Side-chain requirements for a minibinder against a DUF4136 domain-containing protein

The surface covered by the binder is a stretch of β-strands with adjoining loops and helical segments, where aromatic and aliphatic side chains lie among charged ones. It belongs to a DUF4136 domain-containing protein from an Acidobacteriota bacterium. All structures and binding effects described here are computed predictions, and none has been measured experimentally.

Target sequence: MTKRLRAAVLCAGLAMSLGCGYLYLCAAQQFKQVPPAPVPPLILAAKKVFIANGGGDESLFDMPQYSGGPDRLYNEFYAAMKSWGRYELVSTPGEADLVFEIRLIMLQPMESEPLTVQNPRYDSQFHLAIRDLKTHQTLWGLTEHAQTAVLQGNRDKNFEQALAAILSELRKIAGPAQSMAKNGTIAPD

Starting minibinder, 66 residues: MDLLEELRSLGYEVYPADADAPEPRDDAEYYVYPPSESGRPSVVRVRSREALERLLRRVLRRRRRR

Here is the predicted structure of the unmutated complex.
Amino acid sequence: MTKRLRAAVLCAGLAMSLGCGYLYLCAAQQFKQVPPAPVPPLILAAKKVFIANGGGDESLFDMPQYSGGPDRLYNEFYAAMKSWGRYELVSTPGEADLVFEIRLIMLQPMESEPLTVQNPRYDSQFHLAIRDLKTHQTLWGLTEHAQTAVLQGNRDKNFEQALAAILSELRKIAGPAQSMAKNGTIAPD
Amino acid sequence: MDLLEELRSLGYEVYPADADAPEPRDDAEYYVYPPSESGRPSVVRVRSREALERLLRRVLRRRRRR
């Protein structure tokens, strides 16, 4: 009989402990859950974008590292943005809500041995800056690295992989093509 | 003669950088957009008023009037 009495007390204590633990877990989950960094509202609500060619460092060497010339990153980024259709691309900055500046930066290692065409050791970076047109404040920045390779065909492939990666990140922060309602509620009719 | 207005009269769009930006990673003082006739929509990051004056002189030299 003492075992049943002890079991009844343990079950009652466990039930109260479970209830208190559930309340602590809910409270802890609410307090410990850090919201993700907010995407600036203009990125979500903007409709018109001017894509700016920020230039590139490809001319650091006498020989180009990629096919397609010095404007390749701009041209391919523009085409991808047009195909995506999330934003209306405008030809004049004054018409836009945002500026998307795309740049190619090629960093040479300071302590590296002399580079060869067959084995260049550049850290090639694609930089995307998203700016408010009116203030020109940078609202968001994305950086992706293009992997090095000995053969130009492989460097060109790695170029496309880095471009795809920066576009993938951009799609995540831009969200679906919708504008925010002014009052936050949709009135019927 | 306002430097920004002279560039704007030549079809350039000129925007001062926001000096109070909380994260001034870009030390440009001006963003300059050449006219669309240049064929490629670009931006020039100008780090000083002196550099902006040099840009204007370069633009005026190319436009020479004889």
């Amino acid at each position: 009989m003492t075992k049943r009495l002890r079991a009844a007390v343990l079950c009652a204590g466990l039930a109260m402990s479970l209830g208190c633990g559930y309340l602590y877990l809910c409270a802890a989950q609410q307090f410990k859950q850090v919201p993700p960094a907010p995407v600036p509202p203009l990125i979500l609500a903007a409709k018109k974008v001017f894509i700016a060619n920020g230039g590139g460092d490809e001319s650091l060497f006498d020989m180009p590292q990629y096919s397609g010339g010095p404007d390749r990153l701009y041209n391919e980024f523009y085409a991808a943005m047009k195909s995506w259709g999330r934003y209306e691309l405008v030809s004049t900055p004054g018409e836009a809500d945002l500026v998307f500046e795309i740049r190619l930066i090629m960093l040479q290692p300071m302590e590296s041995e002399p580079l060869t065409v067959q084995n260049p050791r550049y850290d090639s970076q694609f930089h995307l800056a998203i700016r408010d047109l009116k203030t020109h404040q940078t609202l968001w920045g994305l950086t992706e690295h293009a992997q090095t390779a000995v053969l130009q065909g492989n460097r060109d492939k790695n170029f496309e992989q880095a471009l795809a990666a920066i576009l993938s990140e951009l799609r995540k922060i831009a969200g679906p093509a919708q504008s925010m309602a002014k009052n936050g509620t949709i009135a019927p009719d | 003669m306002d430097l920004l207005e002279e560039l704007r009269s030549l079809g350039y769009e000129v925007y001062p950088a926001d000096a109070d930006a909380p994260e001034p990673r870009d030390d440009a003082e001006y963003y300059v957009y050449p006219p669309s006739e240049s064929g490629r929509p670009s931006v020039v990051r100008v780090r000083s008023r002196e550099a902006l004056e040099r840009l204007l002189r370069r633009v005026l030299r190319r436009r020479r009037r004889r």

Initially, binder strand residues Glu13, Tyr15, Tyr31 and Tyr33 cover the region around target Pro93 and His136, while binder Pro41 and Val43 form backbone hydrogen bonds with target Asn53. Each candidate carries replacements in the binder and is compared with the current lead, the best design so far, from which it is made.

(1) Replacing Ala19 with Glu, Arg25 with Tyr and Ser42 with Gly is predicted to impair binding. Of these loop residues, only Ser42 originally reaches the target, grazing Ala52 and Asn53. The candidate cannot be placed reliably, and the responsible replacement is unknown.

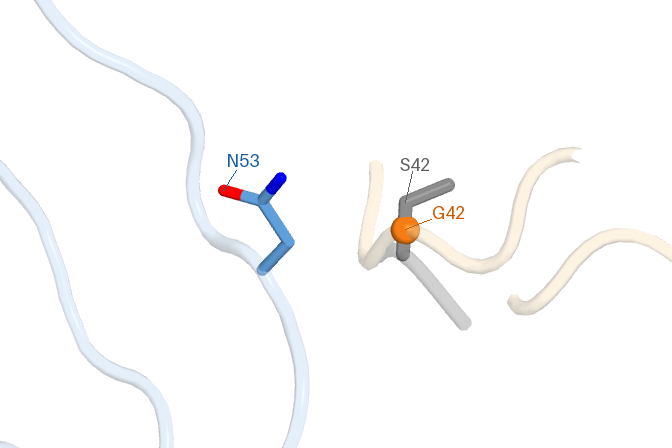
Ser42 to Gly is overlaid on the earlier pose, with the old side chain gray, the new residue orange and target Asn53 blue. In every panel, a dashed line is a polar contact in that particular model; a bond that most other predictions lack is treated as absent in the text.

(2) With Ala19 to Gln alone, predicted affinity increases, and the candidate becomes the current lead. Neither residue makes a persistent target contact from this loop, so the contacts leave the gain unexplained.

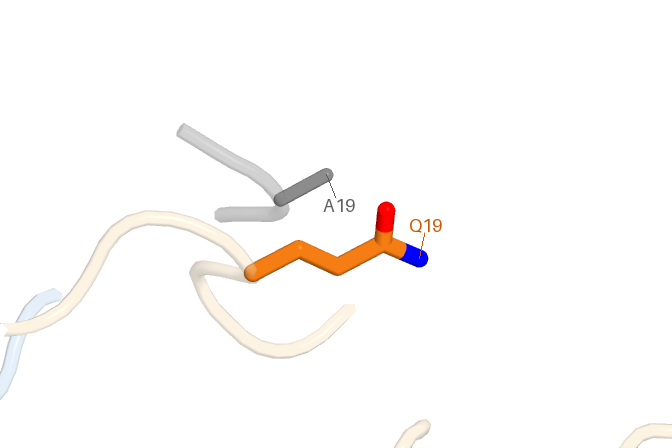
Ala19 to Gln is shown, with no target residue close enough to draw.

(3) Tyr31 to Glu, in the second strand, is inferior by the score. The tyrosine hydrogen-bonds to target Arg131 and rests against both it and His136, whereas the glutamate candidate has no dependable pose. A charge complementary to the arginine apparently cannot substitute for the ring.

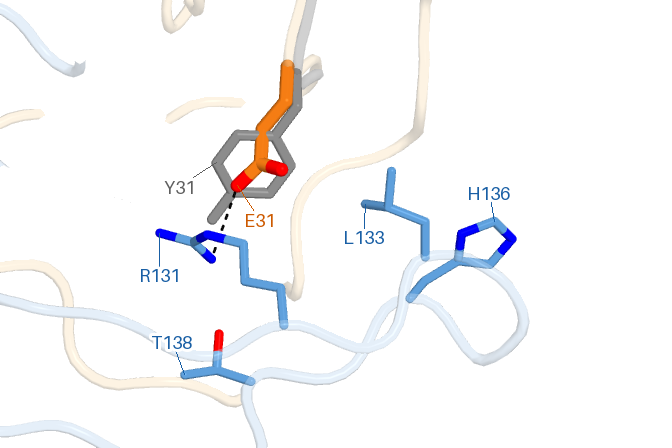
Tyr31 to Glu appears with target Arg131, Leu133, His136 and Thr138.

(4) Arg45 to Tyr, in the third strand, is predicted to impair binding severely. Arg45 forms a salt bridge with target Glu101 and lies against Arg103, despite the nearby positive charges of target Arg103 and Arg131. With tyrosine the binding mode becomes uncertain, suggesting that the salt bridge outweighs this repulsion.

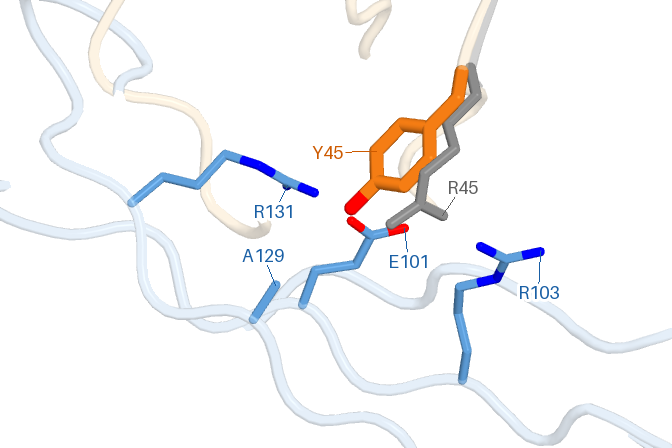
Arg45 to Tyr is overlaid on the earlier pose beside target Glu101, Arg103 and Arg131.

(5) Ala51 to Glu, in the second helix, is superior by the score and is retained. Neither side chain steadily engages the target. Elsewhere, binder Pro16, Asp18 and Pro24 gain contacts with target His136, Thr138 and His127, respectively, while binder Tyr15, Tyr31 and Tyr33 each lose an interaction with His136. The benefit is presumably indirect.

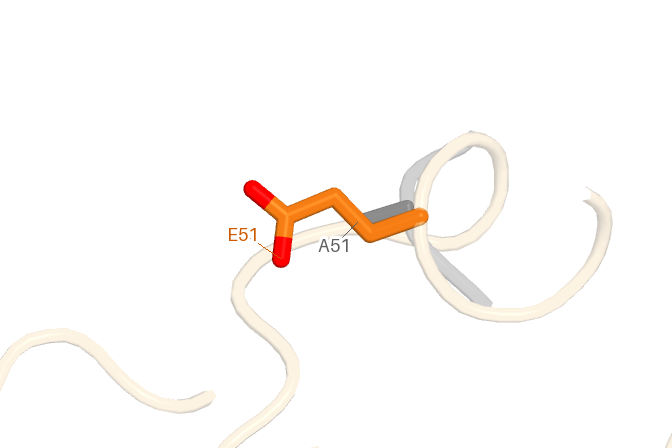
Ala51 to Glu is shown without any nearby target residue.

(6) Together, Pro16 to Tyr, Arg25 to Trp and Glu29 to Arg are predicted to improve binding, and all are carried forward. Trp25 lays its broad ring against target His127 from a previously unengaged loop position. In the strands, Tyr16 only brushes target Thr135, and Arg29 has no lasting contact. The binder shifts, restoring the tyrosine interactions with target His136 while giving up contacts made by its own Asp18 and Pro24. The new aromatic packing may help, but is not tested separately.

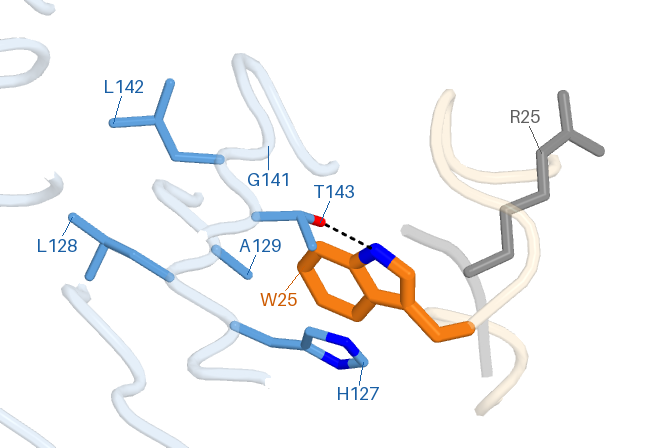
Arg25 to Trp appears with target residues including His127, Ala129 and Thr143.

(7) Combining Glu6 to Ala, Asp20 to Pro and Arg66 to Gln increases predicted affinity, giving a new current lead. These positions, in the first helix and in loops, lack stable target contacts before and after. Proline might stiffen its loop, but the interface offers no explanation.

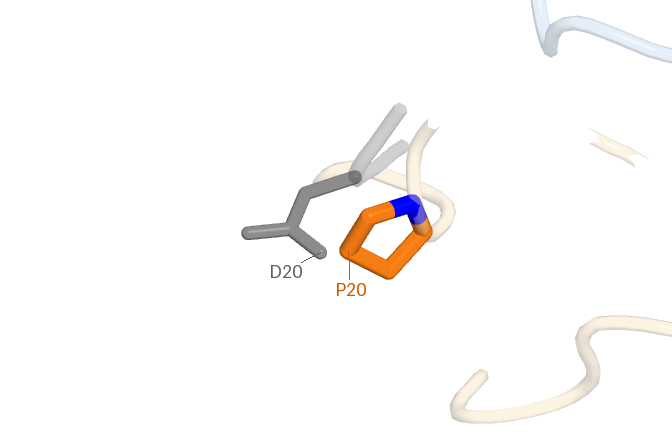
Asp20 to Pro is shown, with no target residue in drawing range.

(8) Tyr16 to Arg, in the first strand, is inferior by the score. Both residues merely skim target Thr135, and binder Gln19 trades packing for a hydrogen bond with target Gln137. These small differences do not clearly account for the decline.

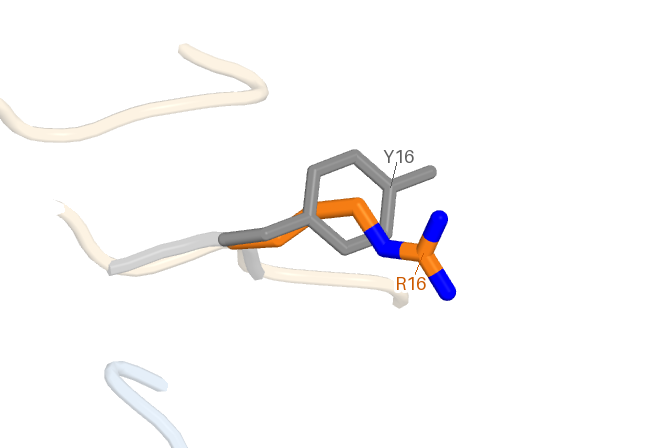
Tyr16 to Arg is shown, with no target residue near enough to include.

(9) When Tyr16 reverts to Pro, predicted affinity decreases. Proline lightly touches target Thr135 and His136. Binder Ala17, Gln19 and Pro41 lose packing against target His136, Gln137 and Phe50, respectively, although binder Ser42 gains hydrogen bonds to Asn53. Tyrosine thus outperforms both alternatives despite little direct contact, perhaps by supporting the local strand conformation.

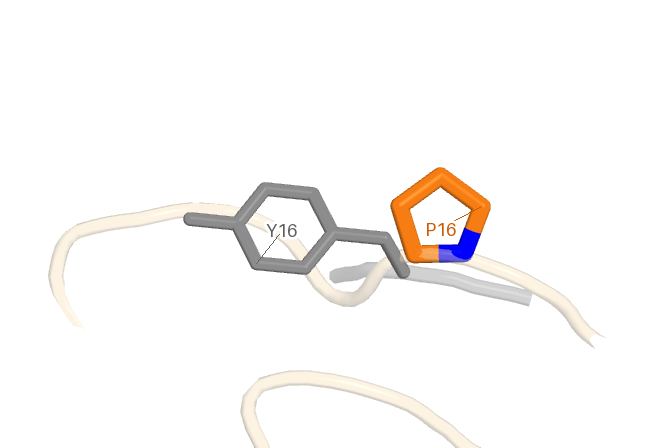
Tyr16 to Pro is shown without neighbouring target residues.

(10) The candidate bearing Glu13 to Arg, Tyr15 to Trp and Gln19 to Val is far inferior by the score. In the current lead, Glu13 lies against target Pro93 and hydrogen-bonds to the Gly94 backbone, Tyr15 covers target Leu133 and His136, and Gln19 meets target Gln137. No trustworthy pose remains. Charge reversal or a bulkier ring could disturb the first strand's fit, but the effects cannot be separated.

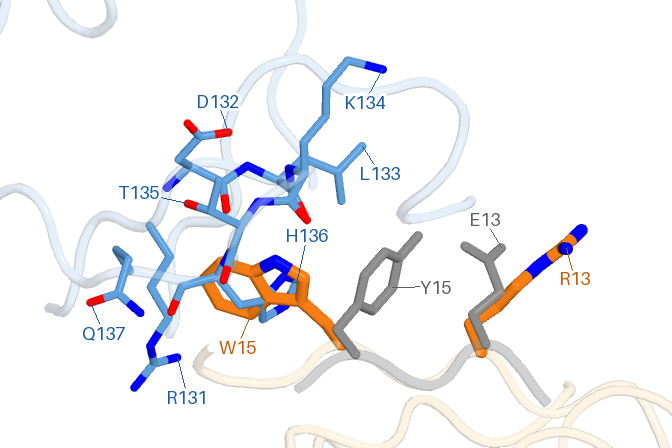
Tyr15 to Trp and Glu13 to Arg are overlaid on the earlier pose beside target Arg131 through Gln137.

(11) Glu13 to Val, Ala21 to His and Tyr31 to Phe are jointly predicted to impair binding greatly. The binder's placement becomes uncertain. Valine cannot reproduce the side-chain hydrogen bond to target Gly94, histidine enlarges a loop residue that grazes target Thr138, and phenylalanine removes a hydroxyl beside target Arg131. Loss of Glu13 is shared with the preceding candidate, which implicates it without isolating it.

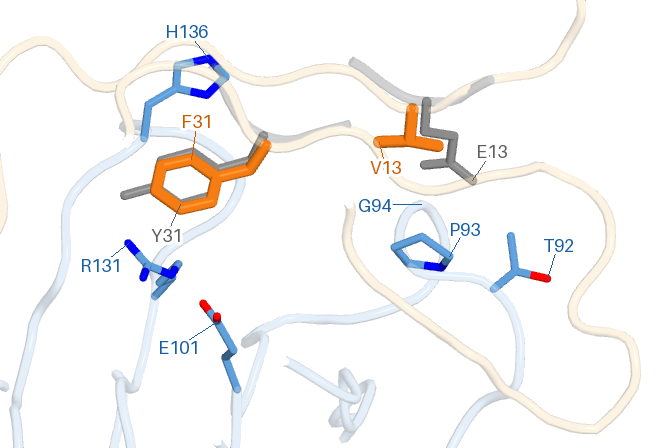
Tyr31 to Phe and Glu13 to Val appear with target Pro93, Gly94, Arg131 and His136.

(12) Pro41 to Asn is predicted to improve binding and enters the current lead. Asparagine preserves this loop position's packing against target Phe50 and Tyr74 and its backbone hydrogen bond with Asn53. It also hydrogen-bonds to Tyr74, which the proline side chain cannot do, and this addition plausibly explains the gain.

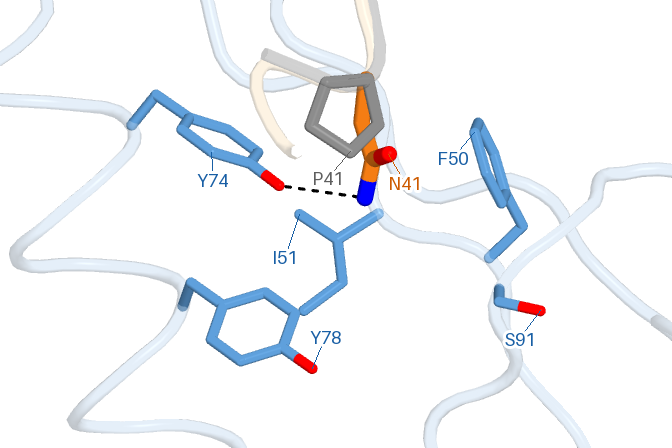
Pro41 to Asn appears with target residues including Phe50, Tyr74 and Tyr78.

(13) With Tyr31 to Asp, Arg40 to Glu and Ser42 to Val, predicted affinity decreases sharply. In a shifted pose, Asp31 touches and hydrogen-bonds to target His136 but lacks the ring's packing against Arg131. Glu40 forfeits the salt bridge to target Asp71, which it would tend to repel, and the backbone hydrogen bond to Asn53. Val42 remains peripheral. New contacts from binder Tyr33 and Asn41 apparently cannot offset these losses and others along target His136 to Thr138.

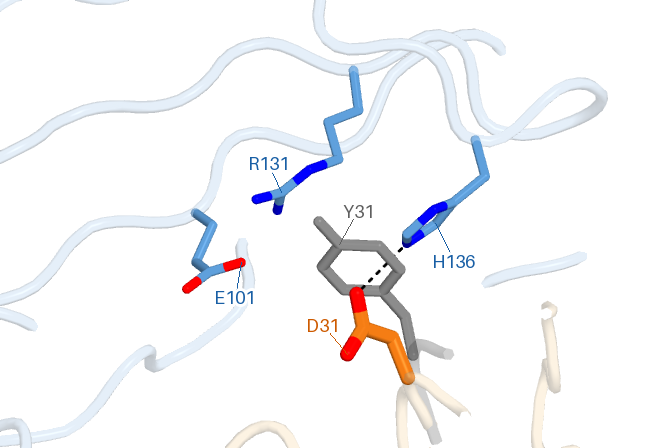
Tyr31 to Asp is shown beside target Glu101, Arg131 and His136.

(14) Leu4 to Glu leaves predicted affinity essentially unchanged and is not adopted. This first-helix position makes no sustained target contact in either form. Binder Trp25 gains packing against target Ile105, without evident net benefit.

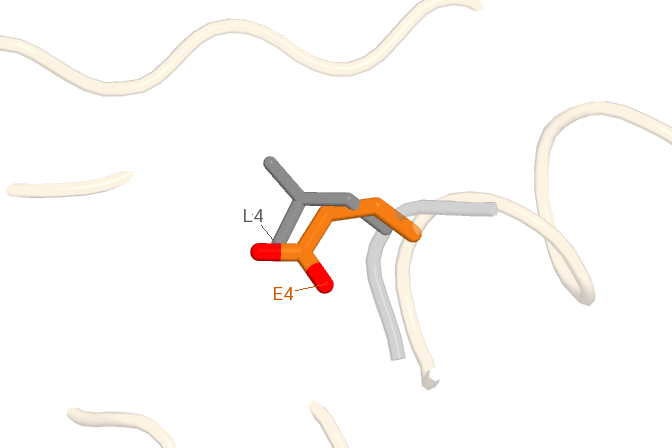
Leu4 to Glu is shown, with no target residue nearby.

(15) Ala17 to Ser, Gln19 to Thr and Gly39 to Phe yield a candidate that is inferior by the score. Ser17, in the first strand, adds a hydrogen bond to the target His136 backbone, and Thr19 hydrogen-bonds to target Gln137 but loses the packing there. In its loop, Phe39 finds no steady partner. Binder Asn41 gains contacts with target Gly54 while losing its Phe50 packing and its bonds to Asn53 and Tyr74, a rearrangement that may outweigh the additions.

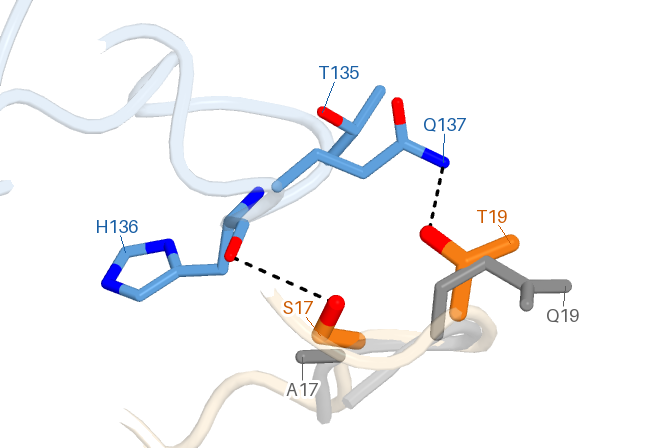
Ala17 to Ser and Gln19 to Thr appear with target Thr135, His136 and Gln137.

(16) Arg63 to Leu is about equivalent by the score, so the current lead stands. Neither residue holds a target contact from the second helix, consistent with the neutral result, although binder Tyr31 regains a hydrogen bond to target Arg131.

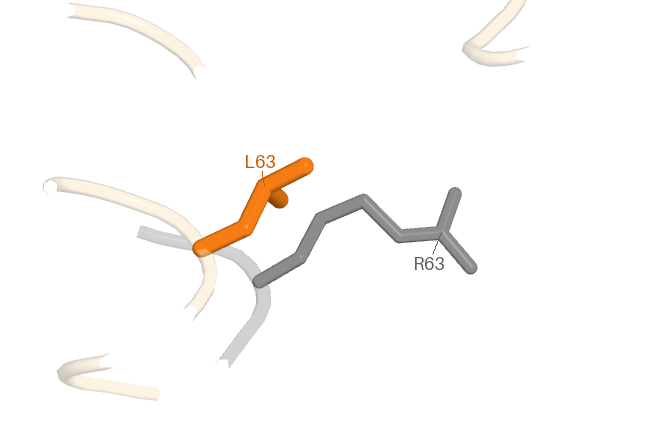
Arg63 to Leu is shown without any target residue in range.

(17) For Leu3 to Pro, Pro22 to Gly and Val44 to Ile, predicted affinity increases, and all three are kept. Gly22 gives up proline's contact with target Thr138, while positions 3 and 44, in the first helix and third strand, remain unengaged. Binder Trp25 gains packing against target Ile105 and a backbone hydrogen bond to Arg103, although binder Asp26 approaches the like-charged target Glu101. A more flexible loop may seat the tryptophan better, but no single replacement can be credited.

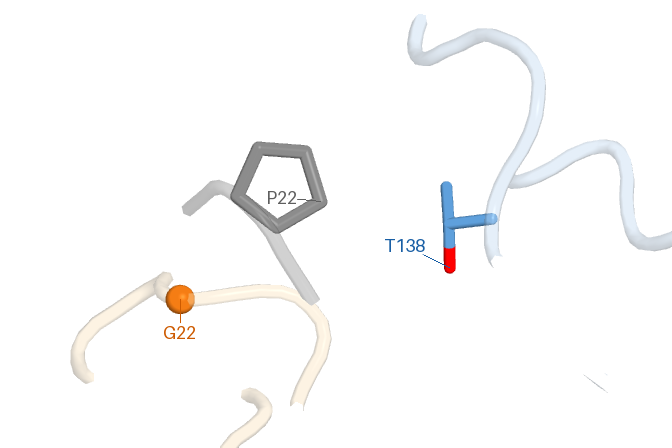
Pro22 to Gly is shown beside target Thr138.

(18) Tyr15 to Asp, Asp26 to Glu and Val43 to Gly are together predicted to impair binding markedly. They remove the ring covering target Leu133 and His136, lengthen a loop side chain salt-bridged to target Arg131, and delete another that rests on target Ala52 and Glu101. No reliable complex emerges, and any of these changes could contribute.

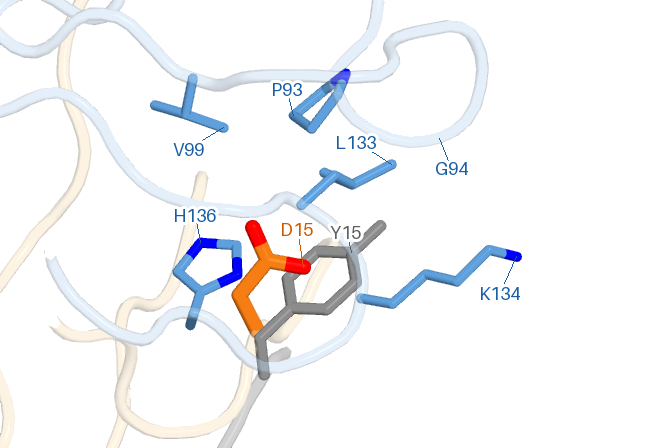
Tyr15 to Asp is overlaid on the earlier pose near target Pro93, Leu133 and His136.

The best design overall is candidate 17, which is far superior to the start by the score and has a confidently predicted interface. It accumulates the replacements of candidates 2, 5, 6, 7, 12 and 17.

Final sequence: MDPLEALRSLGYEVYYADQPAGEPWDDARYYVYPPSESGRNSVIRVRSREELERLLRRVLRRRRRQ

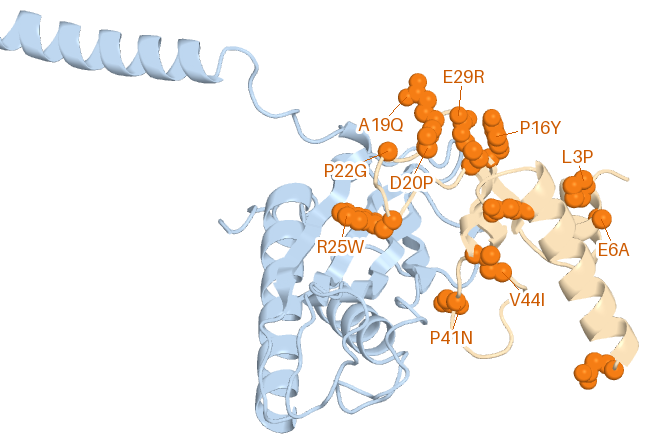
The final complex shows the target in pale blue and the binder in pale orange, with side chains that differ from the start as orange spheres.

The predictions favor a binder that surrounds target His136 with aromatic rings: Tyr15 also covers target Leu133, Tyr31 meets target Arg131, and Tyr33 reaches target Phe50 and Pro93. They favor a loop paired with the backbone of target Asn53, carrying a small amide at binder position 41 for target Tyr74 and a compact hydrophobic residue at 43. The preferred charges are complementary, with binder Arg45, Arg40 and Asp26 facing target Glu101, Asp71 and Arg131, respectively. Binder Glu13 supplies an acceptor for target Gly94, and binder Trp25 a large ring for target Ile105 and His127.

Single replacements support binder Tyr31, Asn41 and Arg45, as well as Tyr16, Gln19 and Glu51, whose predicted benefits are not explained by direct contacts. The other preferences rest on modelled contacts or combined replacements. The predictions argue against exchanging the interface tyrosines for acids, removing the salt-bridging arginines, or disturbing Glu13 and the loop around Asn41.